The target is a PIN domain-containing protein from the TACK group, possibly a single domain of it.

Target sequence: MALRAILDTRFYFSYYSPESRKVADWSRELVHKAVRGELPLASSTVTIAELYATMGRRLGIEAVRMRIASMKASNIGLIPVTEDVASLAGRISLRAPSVPLADALIAATARIHSNGVVVTDDEHFGLIEGIKARWMAKV

Starting minibinder sequence: MSSEEELQRAEKIYREAIEEFQRKKASGELTEEVLKRFAELMKGNDVLIKKFGLPEEFLDAVKPYM

Co-folded model of the target and the binder:
């Protein structure tokens, strides 16, 4: 089944610590749809690095490892940074130099694997050609 | 590490947390700080919680800190 969307690292921050009841319900339902096989989702392996880098000091390595194991058990795929992804991310960075490299890598993953669909509210993705950002919306 | 090895590691982490919970409940040392630490192991992990069938007593004790 072709991927419907790439989950930006930003999605997981809201999933683990929802800003509101609405965000909690929305993010949980999105993950539950993936679990049920109703919504083919994935994240870049860049997200693994970002979760450790942003949460590891506060939560400890084992808590982050558990969250990654839960992601995998939720039927959310992990897409490596392949040569094709890296090359496309580089070209994205040349055309949109204000976009952080991690966002360019995630966007490249989406353009190759999910028809440009990214689950995020990060406005940087609006600067990238071929990206369809989704937040608090049907994916 | 294989998906099976990752699941076995996750199950071990939860088993150890449950054992610590039971010890600290018995000794009267089940503090807010301890329960918050357990909560961090649980946040975003509904699939693993369901898969391993964690004890209701543990889940109920941790719930206020989720």
């Amino acid at each position: 089944m072709a991927l419907r969307a790439i989950l930006d690292t930003r999605f997981y921050f809201s999933y683990y610590s929802p800003e509101s009841r609405k965000v909690a319900d929305w993010s949980r339902e999105l993950v539950h749809k993936a679990v049920r096989g109703e919504l083919p989702l994935a994240s870049s392996t860049v997200t693994i690095a970002e979760l450790y880098a942003t949460m590891g000091r506060r939560l400890g390595i084992e808590a982050v490892r558990m969250r990654i194991a839960s992601m995998k058990a939720s039927n959310i795929g992990l897409i490596p940074v392949t040569e094709d992804v890296a090359s496309l991310a580089g070209r994205i960075s040349l055309r949109a130099p204000s976009v952080p490299l991690a966002d360019a890598l995630i966007a490249a993953t989406a353009r190759i694997h999910s028809n440009g669909v990214v689950v995020t509210d990060d406005e940087h993705f609006g600067l990238i050609e071929g990206i369809k950002a989704r937040w608090m919306a049907k994916v | 590490m294989s998906s099976e090895e990752e699941l076995q590691r996750a199950e071990k982490i939860y088993r150890e947390a449950i054992e610590e919970f039971q010890r600290k409940k018995a000794s009267g040392e089940l503090t807010e700080e301890v329960l918050k630490r357990f909560a961090e192991l649980m946040k975003g992990n509904d699939v693993l919680i369901k898969k391993f069938g964690l004890p209701e007593e543990f889940l109920d004790a941790v719930k206020p800190y989720m």

All structures here were modelled, so every effect on binding is a prediction, not a measurement.

The first candidate changed glutamate 6 to valine, tyrosine 14 to methionine and leucine 41 to valine. In the binder's first helix, Glu6 had formed a salt bridge with target Lys72, and Tyr14 had rested on target Met66. Leu41, in the second helix, had touched target Ala63. The modelled interface deteriorated, and no reliable pose emerged. Losing both a charge pair and hydrophobic bulk may have contributed.

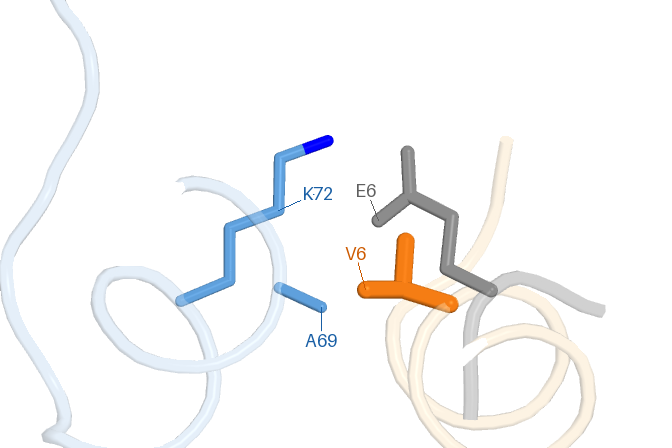
Glutamate 6 to valine is shown near target Ala69 and Lys72, with the old side chain gray, the new one orange and target residues blue. Each close-up shows one of several predicted models, with close polar atoms joined by dashes; the text counts only contacts that most of the models share.

Again from the starting design, glutamate 6 to tryptophan replaced the binder's partner for target Lys72. This candidate came out behind in the prediction, with its placement uncertain. The large indole ring may have been hard to accommodate.

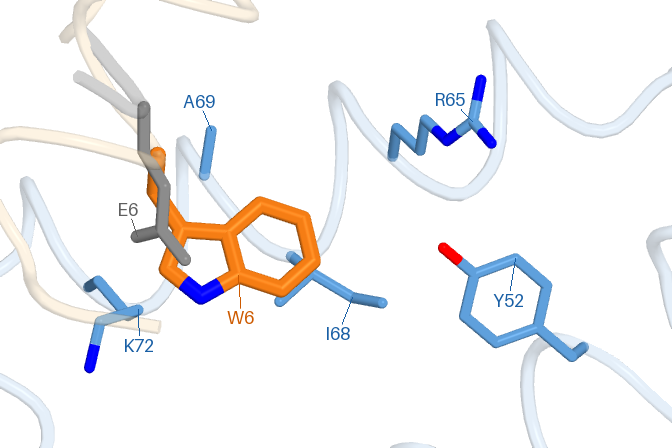
Glutamate 6 to tryptophan is shown with target Arg65, Ala69 and Lys72.

Glutamate 6 to aspartate was paired with glutamate 40 to isoleucine. Glu40, in the binder's second helix, had touched target Leu59 and formed a salt bridge with target Arg67. The modelled interface improved, and both replacements were kept. Asp6 still paired with target Lys72, while Ile40 offered Leu59 a plausibly better, nonpolar neighbor. The gain came despite the binder's loop losing hydrogen bonds to target Ser70 and a salt bridge to target Arg28.

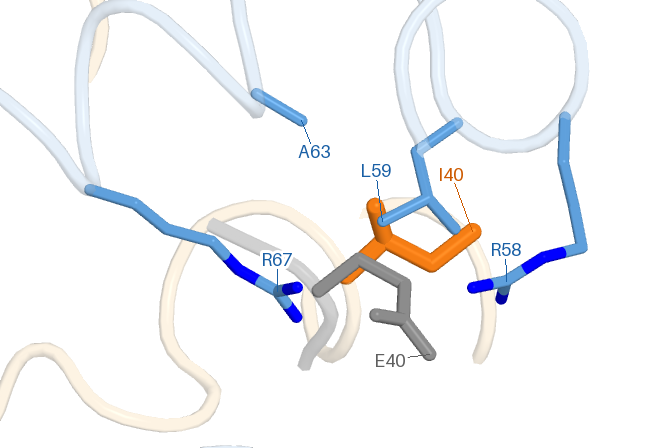
Glutamate 40 to isoleucine is shown with target Leu59, Ala63 and Arg67.

Next came arginine 9 to tyrosine, in the first helix. Binder Arg9 had formed a salt bridge with target Glu62 but also lay against the like-charged target Arg65. The replacement was computed to be favorable and was carried forward. Tyr9 lay against target Glu62, Arg65 and Met66. Relief of repulsion and a broad ring surface probably outweighed the lost salt bridge.

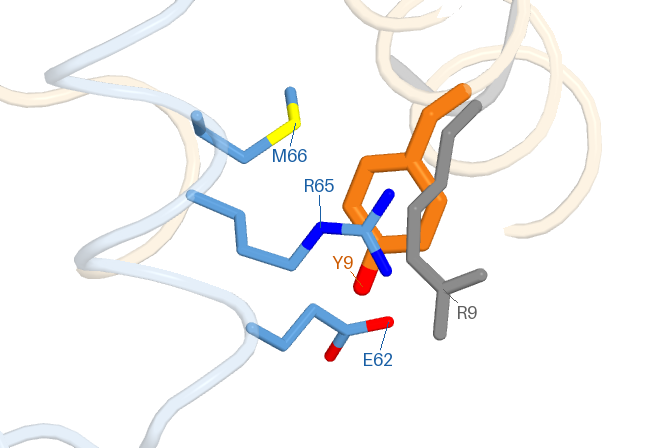
Arginine 9 to tyrosine is shown with target Glu62, Arg65 and Met66.

Isoleucine 13 to glutamate was combined with leucine 48 to valine. Binder Ile13 had covered target Glu62 and Met66, while Leu48, in the third helix, had met target Ala69 and Ser70. The candidate was far inferior by the score and lacked a dependable pose. A carboxylate beside Glu62 and Met66 could be costly, as could the shorter reach of valine.

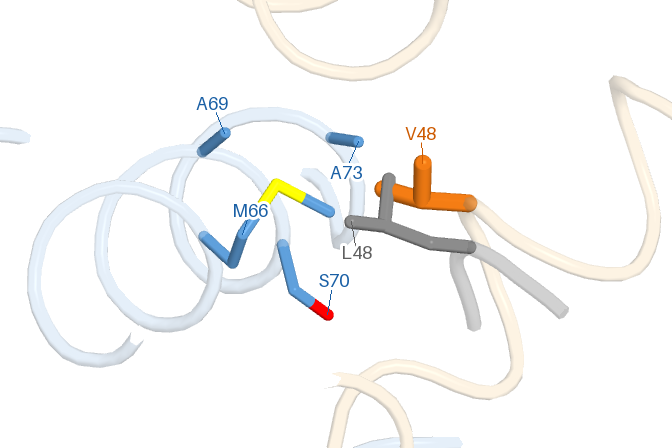
Leucine 48 to valine is shown with target Met66, Ala69, Ser70 and Ala73.

Another candidate carried aspartate 6 to valine and aspartate 46 to leucine. Binder Asp6 had touched target Ala69 and paired with Lys72, and Asp46, in the loop, had only grazed target Arg28. The modelled interface deteriorated sharply, leaving no trustworthy arrangement. Both replacements put nonpolar groups near positive target residues, a possible mismatch.

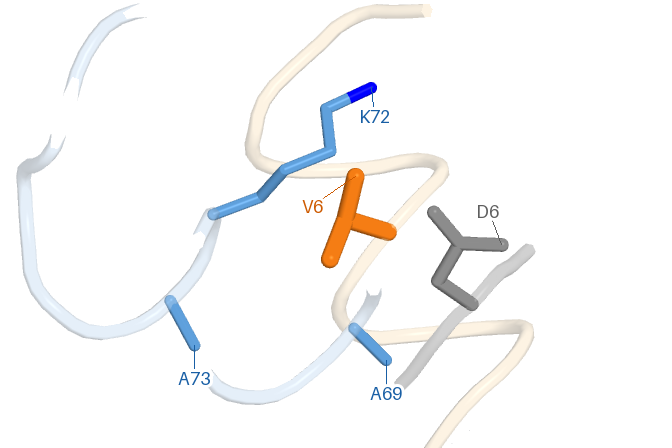
Aspartate 6 to valine is shown with target Ala69, Lys72 and Ala73.

Alanine 10 to leucine came with asparagine 45 to aspartate. Binder Ala10 had touched target Met66 from the first helix, and Asn45 had met target Arg67 and Ser70 from the loop. The pair was computed to be strongly unfavorable, and the binder could not be placed with confidence. No contacts were available to explain which replacement mattered.

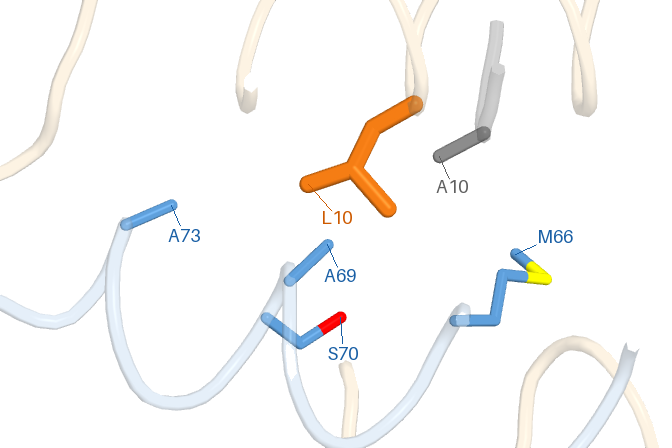
Alanine 10 to leucine is shown with target Met66, Ala69 and Ser70.

Tyrosine 9 to phenylalanine was tried with valine 47 to phenylalanine. Binder Tyr9 had lain across target Glu62, Arg65 and Met66, and Val47, in the loop, against target Val35, Ala73 and Ser74. This candidate came out behind in the prediction. Phe9 kept the same neighbors, while Phe47 lost Ser74, although the loop regained hydrogen bonds to target Ser70. Either the missing hydroxyl or the bulkier loop residue could have been responsible.

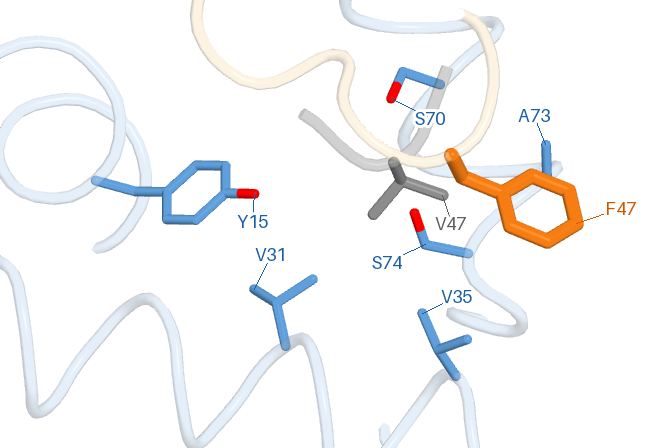
Valine 47 to phenylalanine is shown with target Val35, Ala73 and Ser74.

Aspartate 6 to serine, alanine 10 to methionine and valine 47 to glutamate followed together. The old binder residues had met, respectively, target Ala69 and Lys72, target Met66, and target Val35, Ala73 and Ser74. The candidate was superior by the score and became the best design so far. Ser6 gave up the salt bridge, Met10 reached across target Met66, Ala69 and Ser70, and Glu47 touched target Val35 and hydrogen-bonded to His32. Binder Gly44 and Asn45 gained hydrogen bonds to target Tyr15 and Ser70, respectively. Methionine's wider coverage may have helped, but its effect was not isolated.

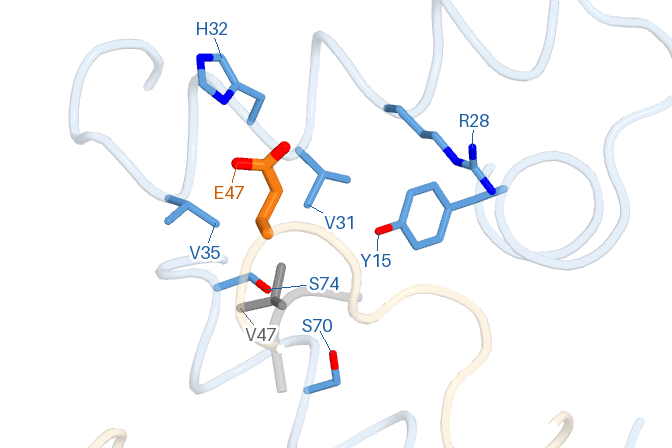
Valine 47 to glutamate is shown with target Arg28, His32 and Val35.

Glycine 44 to methionine altered a binder loop residue whose backbone had hydrogen-bonded to target Tyr15. The modelled interface deteriorated. Met44 touched target Ser70, while binder Asn45 lost its bond to that serine and took over the backbone bond to Tyr15. This rearrangement suggested that glycine's small size or flexibility suited the loop.

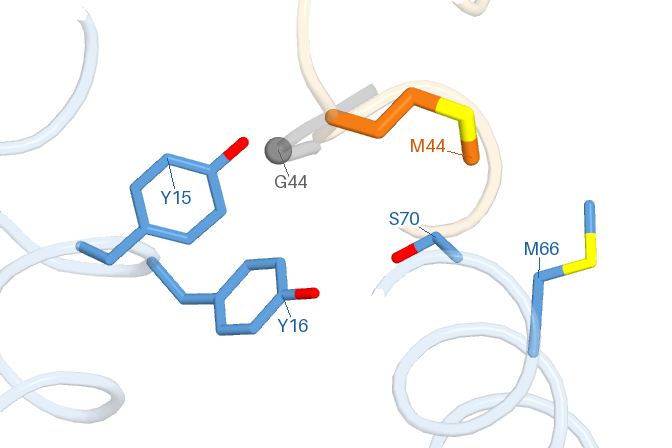
Glycine 44 to methionine is shown with target Tyr15, Tyr16 and Ser70.

Methionine 1 to aspartate accompanied glutamate 47 to alanine. The binder's N-terminal Met1 had touched target Lys72, and Glu47 had touched target Val35 and hydrogen-bonded to His32. The candidate came out far ahead in the prediction, and both replacements were retained. Asp1 made no lasting contact, while Ala47 still met His32 and Val35. Binder Lys43 gained a hydrogen bond to the backbone of target Tyr16, and Asp46 settled against target Arg28. The smaller alanine may have let the loop seat better, though Asp1 could also have contributed.

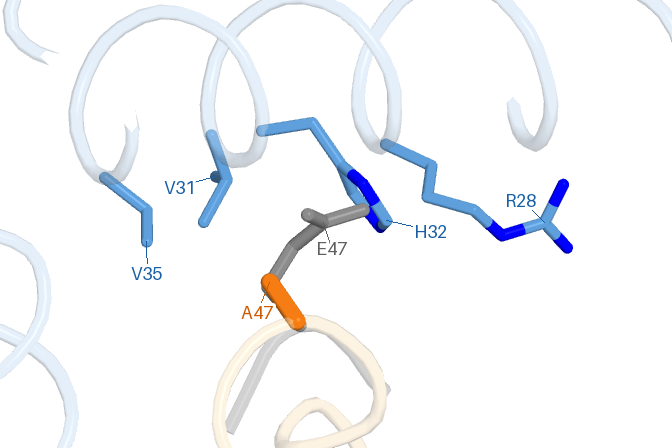
Glutamate 47 to alanine is shown with target Arg28, His32 and Val35.

Asparagine 45 to methionine replaced the binder side chain that had hydrogen-bonded to target Ser70. It was computed to be unfavorable. Met45 touched target Met66, Arg67 and Ser70, but binder Lys43 lost its bond to target Tyr16, and binder Leu41 lost contact with Met66. The added nonpolar surface apparently did not make up for the polar links.

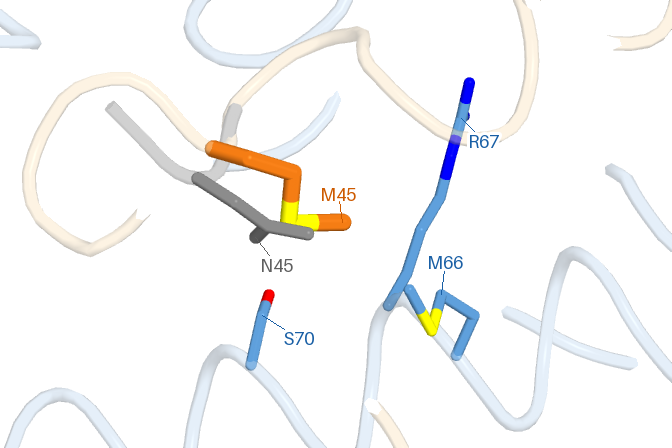
Asparagine 45 to methionine is shown with target Met66, Arg67 and Ser70.

Methionine 10 to tryptophan changed the binder residue spanning target Met66, Ala69 and Ser70. The prediction put this candidate far behind, without a credible pose. A rigid double ring probably could not fit where a flexible chain had lain.

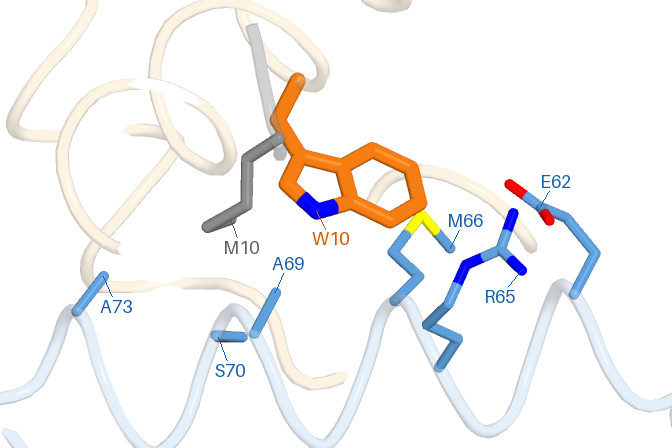
Methionine 10 to tryptophan is shown with target Met66, Ala69 and Ser70.

Glutamate 16 to methionine was joined by leucine 48 to phenylalanine. Glu16, in the binder's first helix, had made no persistent contact, whereas Leu48 now rested on target Val35 and Ala73. The modelled interface deteriorated greatly. Met16 only brushed target Tyr15 and His32, Phe48 had no stable partner, and the loop lost its links to target Tyr16 and its salt bridge to Arg28. The binder appeared to have shifted, perhaps because the ring did not fit leucine's place.

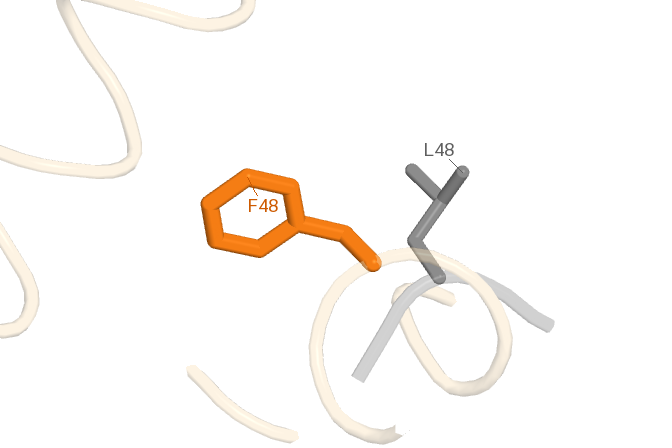
Leucine 48 to phenylalanine is shown with the old binder laid onto the new pose, and no target residue close enough to draw.

Serine 6 to glutamate restored the binder's original residue where serine had nestled against target Ala69 and Ala73. The result was far inferior by the score, and its pose was uncertain. Glutamate had paired with target Lys72 in the starting design, but the remodelled interface may have left too little room for it.

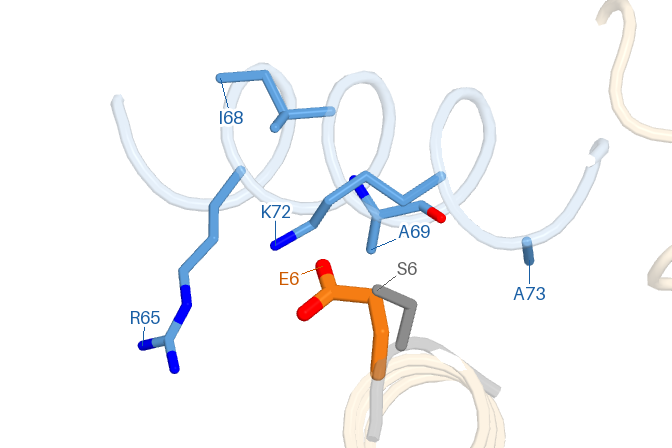
Serine 6 to glutamate is shown with the variant laid onto the earlier design's pose, near target Ala69, Lys72 and Ala73.

Serine 3 to proline was tested with tyrosine 9 to histidine. Binder Ser3 had skimmed target Lys72, Ala73 and Asn75, and Tyr9 had covered target Arg65, Met66 and Ala69. The combination was computed to be highly unfavorable, with no convincing placement. Proline may have disturbed the start of the helix, or the smaller, more polar histidine may have covered its patch poorly.

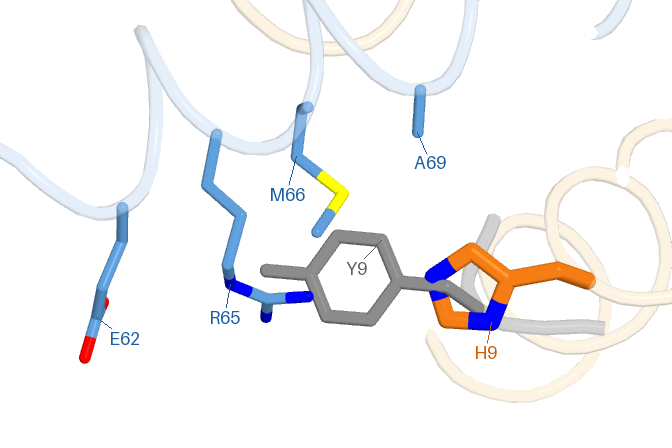
Tyrosine 9 to histidine is shown with target Arg65, Met66 and Ala69.

A further candidate combined tyrosine 14 to phenylalanine, leucine 41 to phenylalanine and aspartate 46 to glutamate. Binder Tyr14 and Leu41 had both touched target Met66, while Asp46 had paired with target Arg28 and hydrogen-bonded to His32. It came out far behind in the prediction. Phe41 still reached Met66, but binder Phe14 and Tyr9 no longer did. Glu46 kept the salt bridge without the bond to His32. Even these conservative replacements seemed to upset the fit.

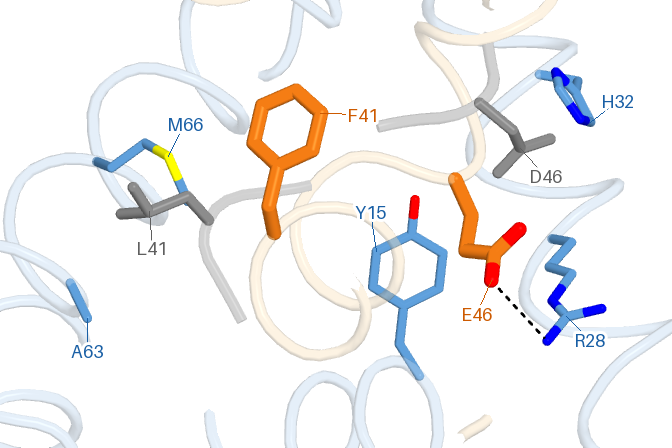
Aspartate 46 to glutamate and leucine 41 to phenylalanine are shown with target Arg28, His32 and Met66.

Tyrosine 9 to phenylalanine, methionine 10 to leucine and isoleucine 13 to valine changed binder residues that had all touched target Met66, with Met10 also reaching target Ala69 and Ser70. The modelled interface deteriorated markedly. All still met Met66, but Leu10 fell short of Ser70, and binder Lys43 lost its hold on target Tyr16. Subtle changes of shape may have spread to the loop, though the contacts did not fully explain so large a drop.

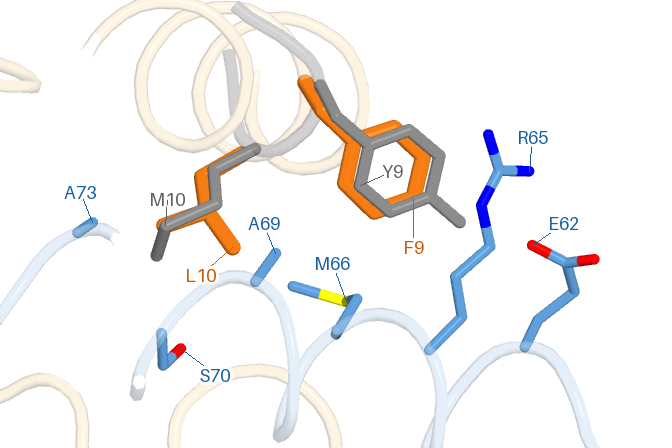
Tyrosine 9 to phenylalanine and methionine 10 to leucine are shown with target Arg65, Met66, Ala69 and Ser70.

The best design overall was the one produced by methionine 1 to aspartate and glutamate 47 to alanine. It also carried Ser6, Tyr9, Met10 and Ile40, had a confidently modelled interface, and was predicted to be far superior to the start.

Final sequence: DSSEESLQYMEKIYREAIEEFQRKKASGELTEEVLKRFAILMKGNDALIKKFGLPEEFLDAVKPYM

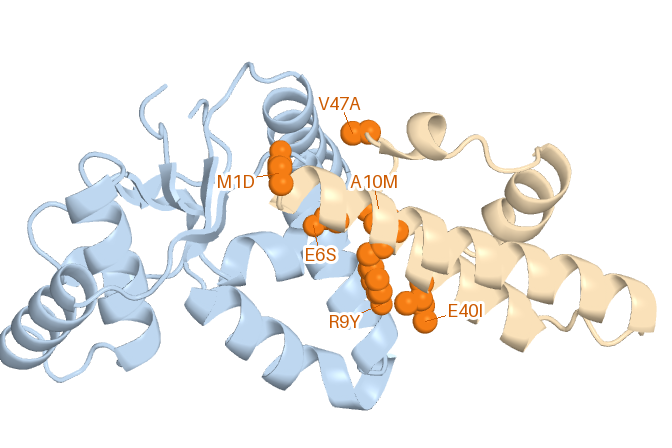
The final complex is shown with the target pale blue, the binder pale orange and side chains that differ from the start as orange spheres.

The predictions favored close, largely nonpolar coverage of the target helix bearing Met66, Ala69 and Ala73. Binder Tyr9, flexible Met10, Ile13, Tyr14 and Leu41 surrounded Met66, while small Ser6 and nonpolar Leu7 lay against the alanine patch. Ile40 covered target Leu59, and Leu48 met target Val35 and Ala73.

In the binder's loop, the predictions favored precise polar contacts: Lys43 with the backbone of target Tyr16, the Gly44 backbone with target Tyr15, Asn45 with target Ser70, and Asp46 with target Arg28 and His32. A small alanine at position 47 sufficed beside target His32 and Val35.

Single replacements argued against arginine at binder position 9, tryptophan at 6 or 10, methionine at 44 or 45, and glutamate at 6 once the interface had been remodelled. Cautions about altering positions 13, 14, 41, 46 and 48 were less certain, because those replacements were only tried in combination. Overall, the predictions favored side chains that fitted the surface and preserved the loop's hydrogen bonds over those that merely added bulk.